The target is the Rho-binding antiterminator from an Ignavibacteriota bacterium.

Target sequence: MKYNPISCSLYDRIESLAVQKRNLEILFFDNDNNELKLTGFIENIFSSKGAEYIKFSNQNIRLDLIKSISEFEG

Starting antibody Fv, numbered sequentially along each chain: VH: QVQLQQWGAGLLKPSETLSLTCAVYGGFVSEVSSSWIRQPPGKGLEWIGEILKRRRTYYNPSLKSRVTISVDTSKNQFSLKLSSVTAADTAVYYCAREAEIDDDYNIGNWGQGTLVTVSS VL: DVVMTQSPLSLPVTPGEPASISCRSSQSLLNDNDDNDVDWYLQKPGQSPQLLIYLDSNRVSGVPDRFSGSGSGTDFTLKISRVEAEDVGVYYCMQAIEGPPTFGQGTKVEIK

Folding the sequences together gives this model.
């Protein structure tokens, strides 16, 4: 599935949440279009083979597959 | 058949800024990611960074504070700047371009390499 | 960073004989598509690196079928069934599962 870079505003939010190590709930789609949910903090933001990812809860999530990001109070 | 041709100064003094340019032929620099990789003499390959379709840049954390990669779409070129060089930055520098193969994106097009020597 | 460790670092071979190059990663390279995200490059003397194998086992168009890649988890192998003189050079594995992409130290294949 071809990657299209996400908007600058969404990227800036993701980067801010990663720097602040905020506790998050992320909803995203897998390669079969199933909606999945994970909780944790963003451990890394990186690129690989032309796509952008976060490492989150020991998984790599491609940024264009993220449906929503919600913060926890912890 | 995409081809990359690179150029830039090959001899630098410590503290100078390394500056290299790569021209793309047979394709457009805006279509795919563009990257730089270096190889110290007699040693292995080190990824420096990339610019995604003329958008965000990602850099090797080991070099991030000193590296800038940019694109000039009007000239169909991309470039590398590495500031504050030392002898440890002596290497052959390669420009490279992403190529899509069977829905996978790989570093498939490489420039000819430019030896940059930083005097001691 | 993901560490890629190659062995052997030097591999003298006789033409016509097989060669085998090992690459081990510090973490699993299995991606979300159940593919091993390891690529193999050959750098012939005086040349730029060229991609031979992508996603562990897929040959790039034009690469002879005497080259094959395989592996699982953290252990990967590039095999050359019958080495030819044109196969000399340094072979590198590279991971792309997590940034920054990292290369093995290289395996120098030469004719003895």
């Amino acid at each position: 599935m071809k990657y299209n870079p996400i908007s600058c505003s969404l990227y800036d939010r993701i980067e801010s949440l990663a720097v602040q190590k905020r506790n998050l709930e992320i909803l995203f789609f897998d390669n079969d279009n199933n909606e999945l949910k994970l909780t944790g903090f963003i451990e890394n933001i990186f690129s690989s083979k032309g796509a952008e990812y976060i490492k989150f809860s020991n998984q790599n999530i491609r940024l264009d597959l993220i449906k929503s990001i919600s913060e926890f109070e912890g | 058949q995409v081809q990359l041709q690179q150029w830039g100064a090959g001899l630098l003094k410590p503290s100078e800024t390394l500056s290299l340019t790569c021209a793309v032929y047979g394709g457009f620099v805006s279509e795919v990611s563009s990257s730089w990789i270096r190889q110290p003499p007699g040693k292995g390959l080190e990824w420096i960074g990339e610019i995604l379709k003329r958008r965000r840049t990602y850099y090797n954390p080991s070099l991030k504070s000193r590296v800038t990669i940019s694109v000039d779409t009007s000239k169909n070129q991309f470039s590398l700047k590495l500031s504050s060089v030392t002898a440890a930055d002596t290497a052959v520098y390669y420009c490279a371009r992403e190529a899509e193969i069977d829905d996978d994106y790989n570093i498939g097009n490489w420039g000819q390499g430019t030896l940059v020597t930083v005097s001691s | 960073d993901v560490v890629m460790t190659q062995s052997p670092l030097s591999l003298p071979v006789t033409p016509g004989e097989p060669a085998s190059i090992s690459c081990r990663s510090s973490q699993s390279l299995l991606n979300d598509n159940d593919d091993n995200d390891v690529d193999w490059y050959l750098q012939k003397p005086g040349q730029s690196p060229q991609l031979l194998i992508y996603l562990d086992s897929n040959r790039v168009s034009g690469v002879p079928d005497r080259f094959s890649g395989s592996g699982s988890g953290t252990d990967f192998t590039l095999k050359i069934s019958r080495v030819e003189a044109e196969d000399v050079g340094v072979y590198y594995c590279m991971q792309a599962i997590e940034g920054p992409p990292t290369f093995g130290q290289g395996t120098k294949v030469e004719i003895k």

All structures and binding changes here are computed predictions, not measurements.

Does binding tighten or loosen with heavy-chain R to W at position 55, heavy-chain Y to D at 58 and light-chain D to S at 32? R55 and D32 only graze the target, while Y58 lies against its I45, F46 and S47 and hydrogen-bonds to its E52. Binding is predicted to loosen. W55 and S32 make no lasting contact, and D58 reaches only target S47. Losing the ring's broad footprint is a likely cause.

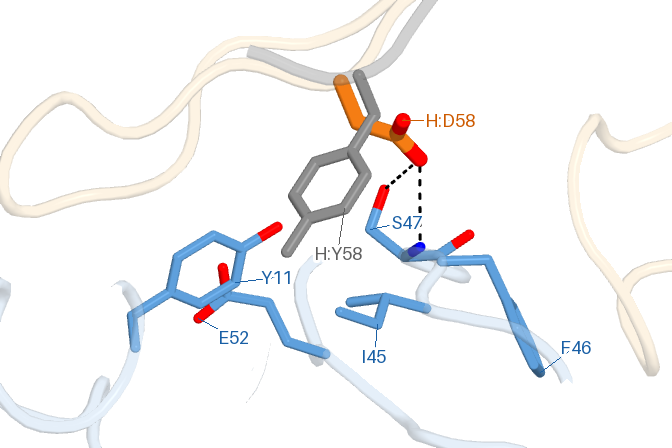
Heavy-chain Y (gray) to D (orange) at position 58, with target Y11, I45, F46, S47 and E52 in blue. Dashes in these pictures mark polar contacts in a single prediction; the description keeps to bonds found in a majority of the models.

Should you prioritize heavy-chain Y to K at 58 and Y to H at 105, with light-chain A to S at 96? Y58 covers the target's I45–S47 strand, and Y105 and A96 touch its K49. No, expected binding falls. K58 forms a salt bridge with target E52 but gives up I45 and S47. Target K49 keeps its contact with H105 but loses light-chain position 96 and D37. The new charge pair apparently cannot cover these losses.

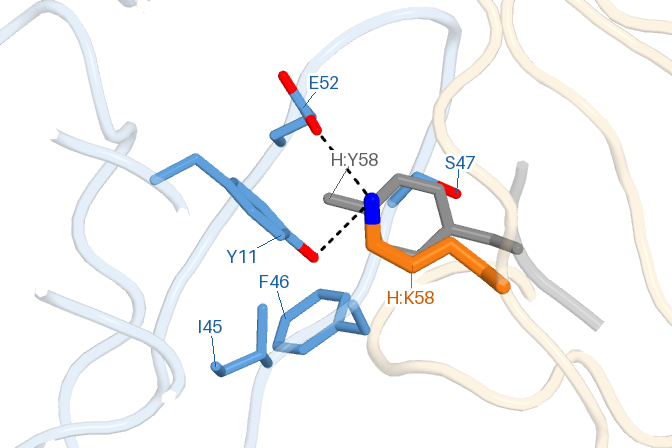
Heavy-chain Y to K at 58, with target Y11, I45, F46, S47 and E52.

Would binding stay the same with heavy-chain L to T at 52 and Y to S at 105, plus light-chain E to Q at 98? L52 touches target S47, G50 and E52, Y105 touches K49, and E98 pairs with K55. Yes, predicted binding is about the same, so the starting design remains the running best. T52 makes little contact and the K55 salt bridge goes, but new hydrogen bonds may compensate, including S105's backbone to target K49 and Q98 to target N60.

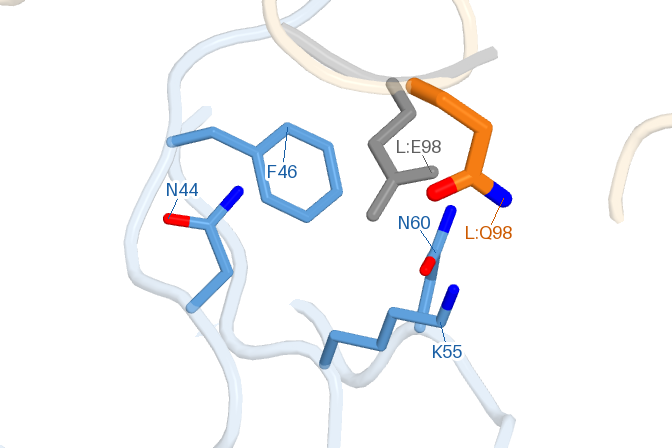
Light-chain E to Q at 98, with target N44, F46, K55 and N60.

Is binding increased, decreased or unchanged by heavy-chain R to P at 56, E to D at 98 and D to N at 104? R56 bonds to the target's I6 backbone and E52, E98 to its G50 backbone, and D104 to K49. Decreased, the model says. P56 keeps only a contact with target Y11, while D98 and N104 hold nothing steadily. The lost salt bridges and hydrogen bonds probably explain the drop.

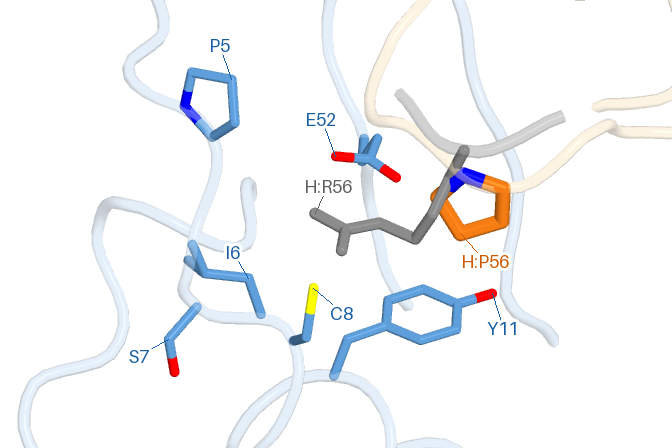
Heavy-chain R to P at 56, with target I6, Y11, E52 and their neighbors.

Do heavy-chain K to P at 53 and Y to D at 105 tighten or loosen the grip? K53 brushes target Y3, and Y105 rests on K49. They tighten it in the prediction, making this variant the running best. P53 has no stable contact, and D105 touches target K49 and G50. The contacts explain little, though an acid may suit the nearby lysine and proline may steady its loop.

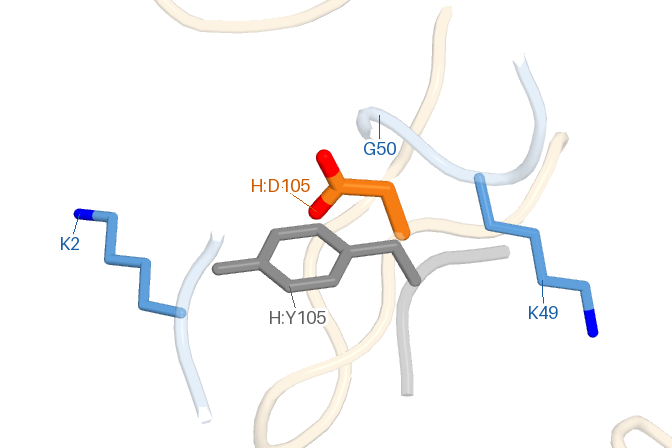
Heavy-chain Y to D at 105, with target K2, K49 and G50.

Is it worth prioritizing heavy-chain L to H at 52 and R to S at 54, with light-chain A to N at 96? L52 touches target E52, R54 touches P5, and A96 meets S48 and K49. Yes, computed binding rises, and these swaps carry forward. H52 reaches target Y3 and hydrogen-bonds to the G50 backbone, S54 hydrogen-bonds to target E52, and N96 retains a backbone bond to target S48. The heavy-chain pair plausibly helps by giving the target's oxygen atoms new partners.

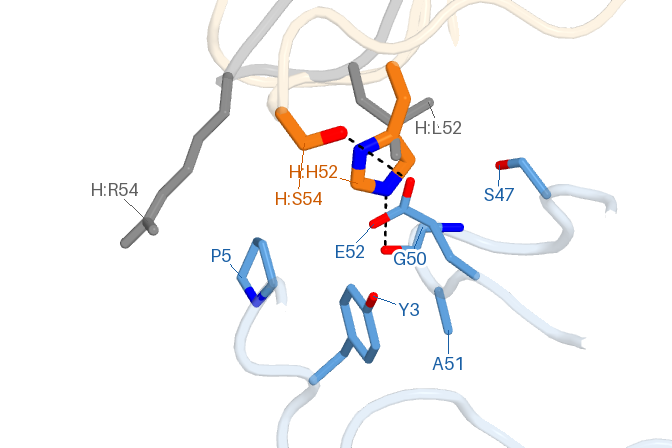
Heavy-chain L to H at 52 and R to S at 54, with target Y3, P5, G50 and E52.

Would binding hold steady if the only changes were light-chain D to E at 37, I to V at 97 and G to V at 99? D37 pairs with target K49, I97 skims F46, S48 and N60, and G99's backbone bonds to N44. No, it is predicted to fall sharply. The model cannot place this antibody reliably, so new contacts are unknown. Valine at 99 may disfavor a backbone shape that glycine allows.

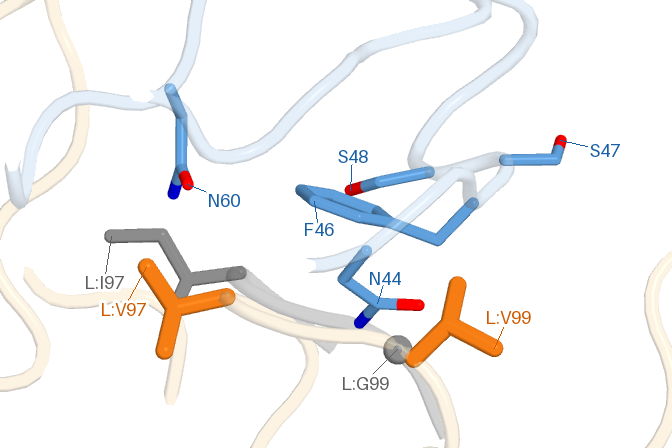
Light-chain G to V at 99 and I to V at 97, overlaid on the earlier pose with target N44, F46, S48 and N60.

How would you classify the effect of heavy-chain E to N at 50 and S to F at 54, with light-chain G to M at 99? The old residues hydrogen-bond to target S47, E52 and N44, respectively. It is a large predicted decrease, with no dependable structure of the complex. Phenylalanine cannot replace serine's side-chain hydrogen bond, though either other swap could also be responsible.

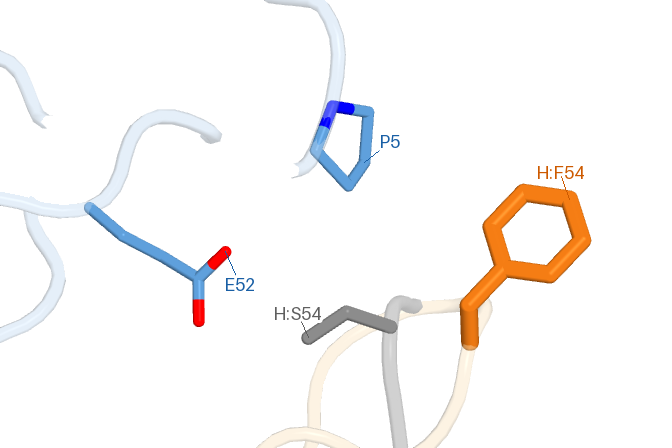
Heavy-chain S to F at 54, overlaid on the earlier pose with target P5 and E52.

Is binding tighter or looser with heavy-chain R to M at 56, Y to Q at 58 and D to M at 105? R56 and Y58 both engage target Y11 and E52, while D105 touches K49. Far looser, by the model's estimate. The antibody sits differently, with M56 against target D30, N31 and L65, Q58 against M1, and M105 around F46 and S48. This suggests the old residues help set its orientation.

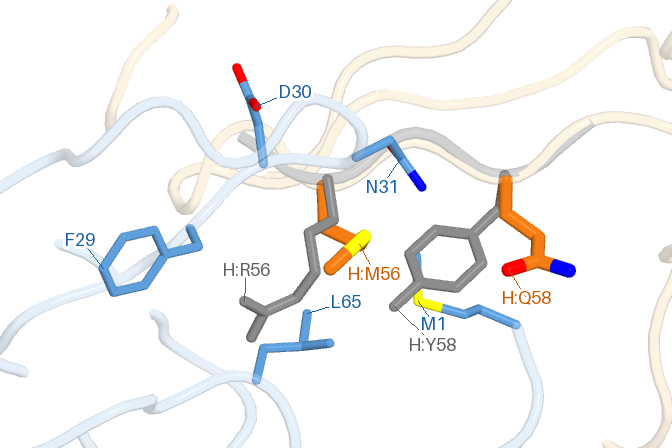
Heavy-chain R to M at 56 and Y to Q at 58, with the old binder overlaid on the new pose by target M1, D30, N31 and L65.

Should a variant with heavy-chain Y to I at 58 and D to I at 104, plus light-chain N to R at 96, be high on your list? Y58 hydrogen-bonds to target Y11 and E52, D104 pairs with K49, and N96's backbone bonds to S48. No, expected binding drops steeply, and no clear docking emerges. Besides losing the tyrosine, this variant removes an acid and adds a positive charge near target K49, which may repel it.

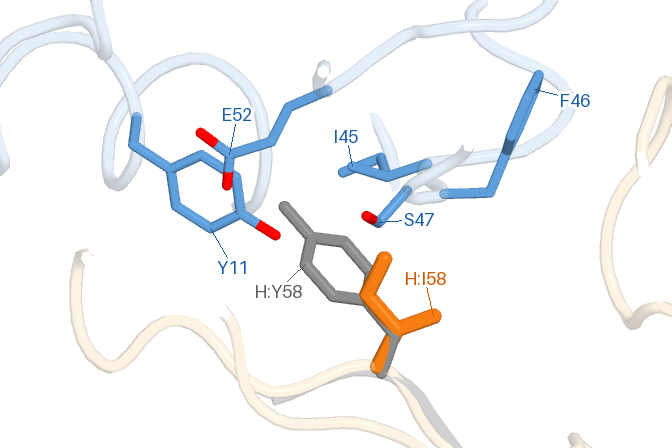
Heavy-chain Y to I at 58, overlaid on the earlier pose with target Y11, I45, F46, S47 and E52.

Would binding be unaffected by heavy-chain S to F at 33 and Y to R at 58, with light-chain E to H at 98? S33 grazes target S47, Y58 spans Y11, E52 and the I45–S47 strand, and E98 meets F46 and K55. No, computed binding is much weaker, and the placement is uncertain. Arginine may be another poor substitute for the ring, and phenylalanine may crowd the interface.

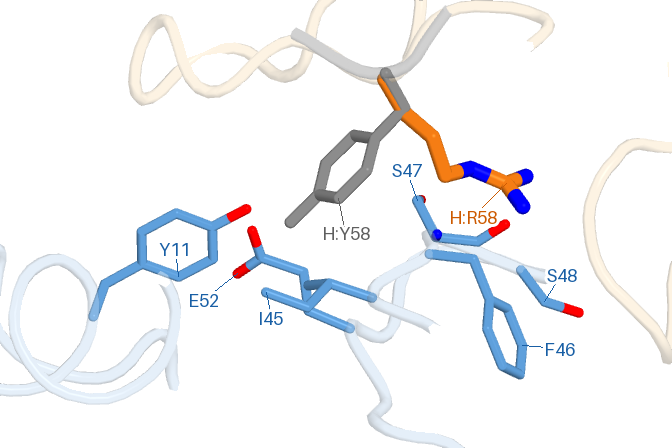
Heavy-chain Y to R at 58, overlaid on the earlier pose with target Y11, I45–S48 and E52.

Does binding go up, down or nowhere with light-chain N to D at 33, D to Y at 37 and I to F at 97? N33 brushes target N31, D37 forms a salt bridge with K49, and I97 skims F46, S48 and N60. Predicted binding goes up, and this becomes the running best. D33 hydrogen-bonds to target N31, and F97 rests against N60 and bonds to it through its own backbone. Y37 and light-chain L55 lie against target K49. Closer packing seems to outweigh the lost salt bridge, perhaps because light-chain D39 still balances the lysine's charge.

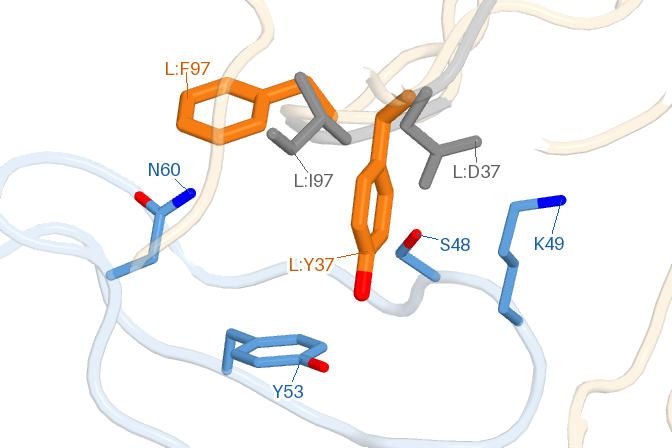
Light-chain I to F at 97 and D to Y at 37, with target S48, K49, Y53 and N60.

Is the hold tightened or loosened by heavy-chain R to W at 56 and N to E at 106, with light-chain F to E at 97? R56 engages target I6, Y11 and E52, N106 hydrogen-bonds to K49, and F97 lies on N60. It is greatly loosened in the model, which finds no convincing fit. Tryptophan cannot reproduce arginine's salt bridge, and losing the ring at 97 may add to the cost.

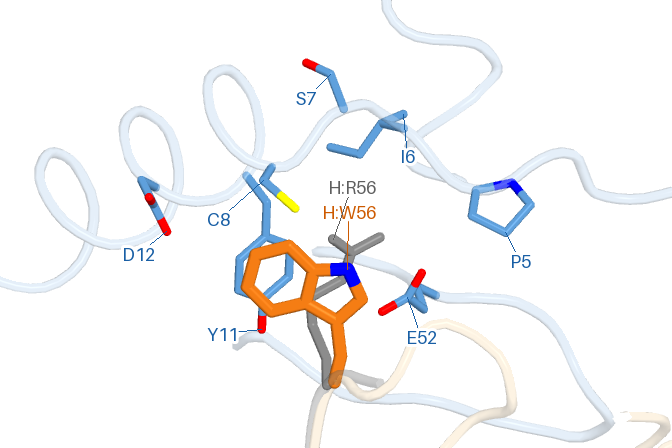
Heavy-chain R to W at 56, overlaid on the earlier pose with target I6, Y11, E52 and their neighbors.

Would you give priority to heavy-chain H to R at 52, with light-chain F to L at 97 and G to A at 99? H52 contacts target Y3, G50 and E52, while the backbones of F97 and G99 bond to N60 and N44. No, predicted binding is far weaker. The structure is too uncertain to read, but arginine may fit poorly at 52, or even alanine may disturb the loop at 99.

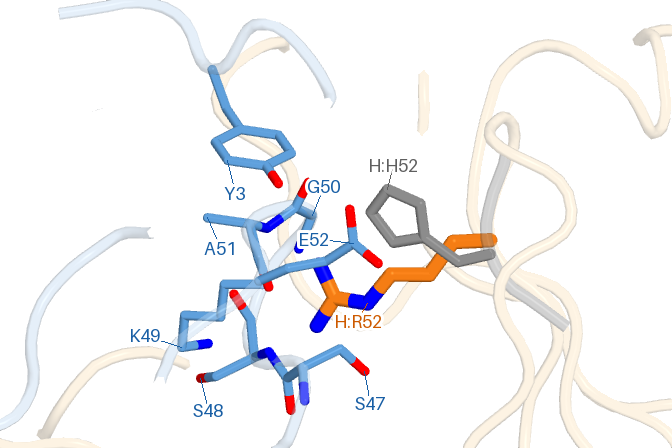
Heavy-chain H to R at 52, overlaid on the earlier pose with target Y3 and S47–E52.

Would binding match the running best with heavy-chain H to F at 52 and Y to V at 58, plus light-chain N to Q at 96? H52 hydrogen-bonds to target G50, Y58 to Y11 and E52, and N96's backbone to S48. No, it is expected to decrease greatly, and no reliable arrangement appears. One likely reason is that neither phenylalanine nor valine can supply those side-chain hydrogen bonds.

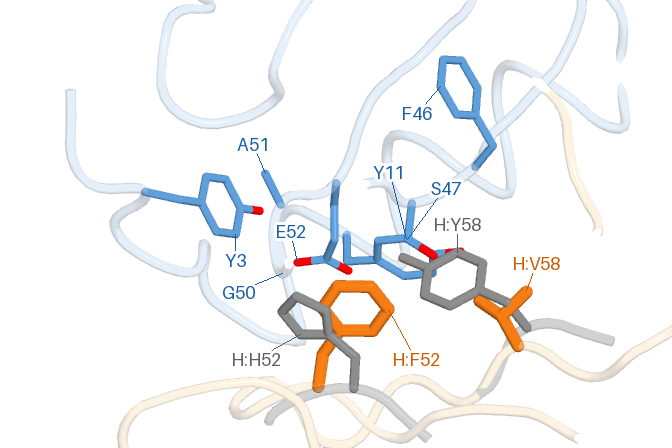
Heavy-chain H to F at 52 and Y to V at 58, with target Y3, Y11, F46, S47, G50 and E52.

The best design overall carries heavy-chain H52, P53, S54 and D105, and light-chain D33, Y37, N96 and F97. Its interface is modeled with confidence, and it is predicted to bind far better than the starting design.

Final sequence: VH: QVQLQQWGAGLLKPSETLSLTCAVYGGFVSEVSSSWIRQPPGKGLEWIGEIHPSRRTYYNPSLKSRVTISVDTSKNQFSLKLSSVTAADTAVYYCAREAEIDDDDNIGNWGQGTLVTVSS VL: DVVMTQSPLSLPVTPGEPASISCRSSQSLLNDDDDNYVDWYLQKPGQSPQLLIYLDSNRVSGVPDRFSGSGSGTDFTLKISRVEAEDVGVYYCMQNFEGPPTFGQGTKVEIK

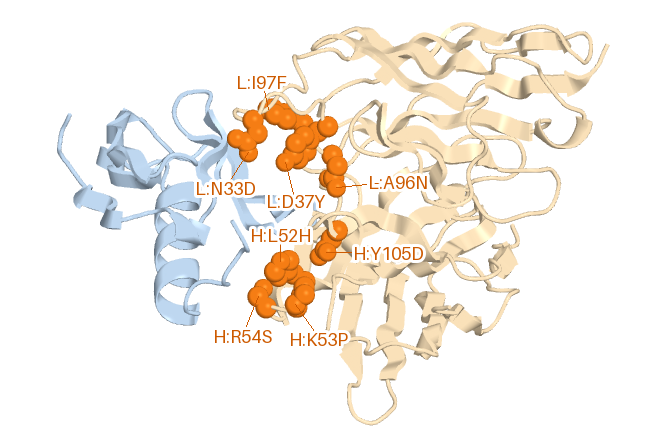
The final complex, with the target pale blue, the antibody pale orange and the changed side chains as orange spheres.

The predictions favor a heavy chain that surrounds target E52 with polar partners: arginine at 56 for a salt bridge, serine at 54 for a hydrogen bond, and tyrosine at 58, whose ring also covers the I45–S47 strand. Nearby, heavy-chain H52 and E50 hydrogen-bond to target G50 and S47.

Around target K49, they favor a mix of charge and packing. Light-chain D39 and heavy-chain N106 meet the charged tip, while light-chain Y37 and L55 and heavy-chain D105 lie against the residue. Light-chain positions 96, 97 and 99 hold target S48, N60 and N44 through their backbones, with an aromatic side chain favored at 97. Acids at light-chain 33 and 98 partner target N31 and K55.

The predictions argue against replacing heavy-chain R56, Y58 or D104, or light-chain G99, since every variant that does so fares worse. Every swap comes bundled with others, however, so the part played by any single residue remains an inference.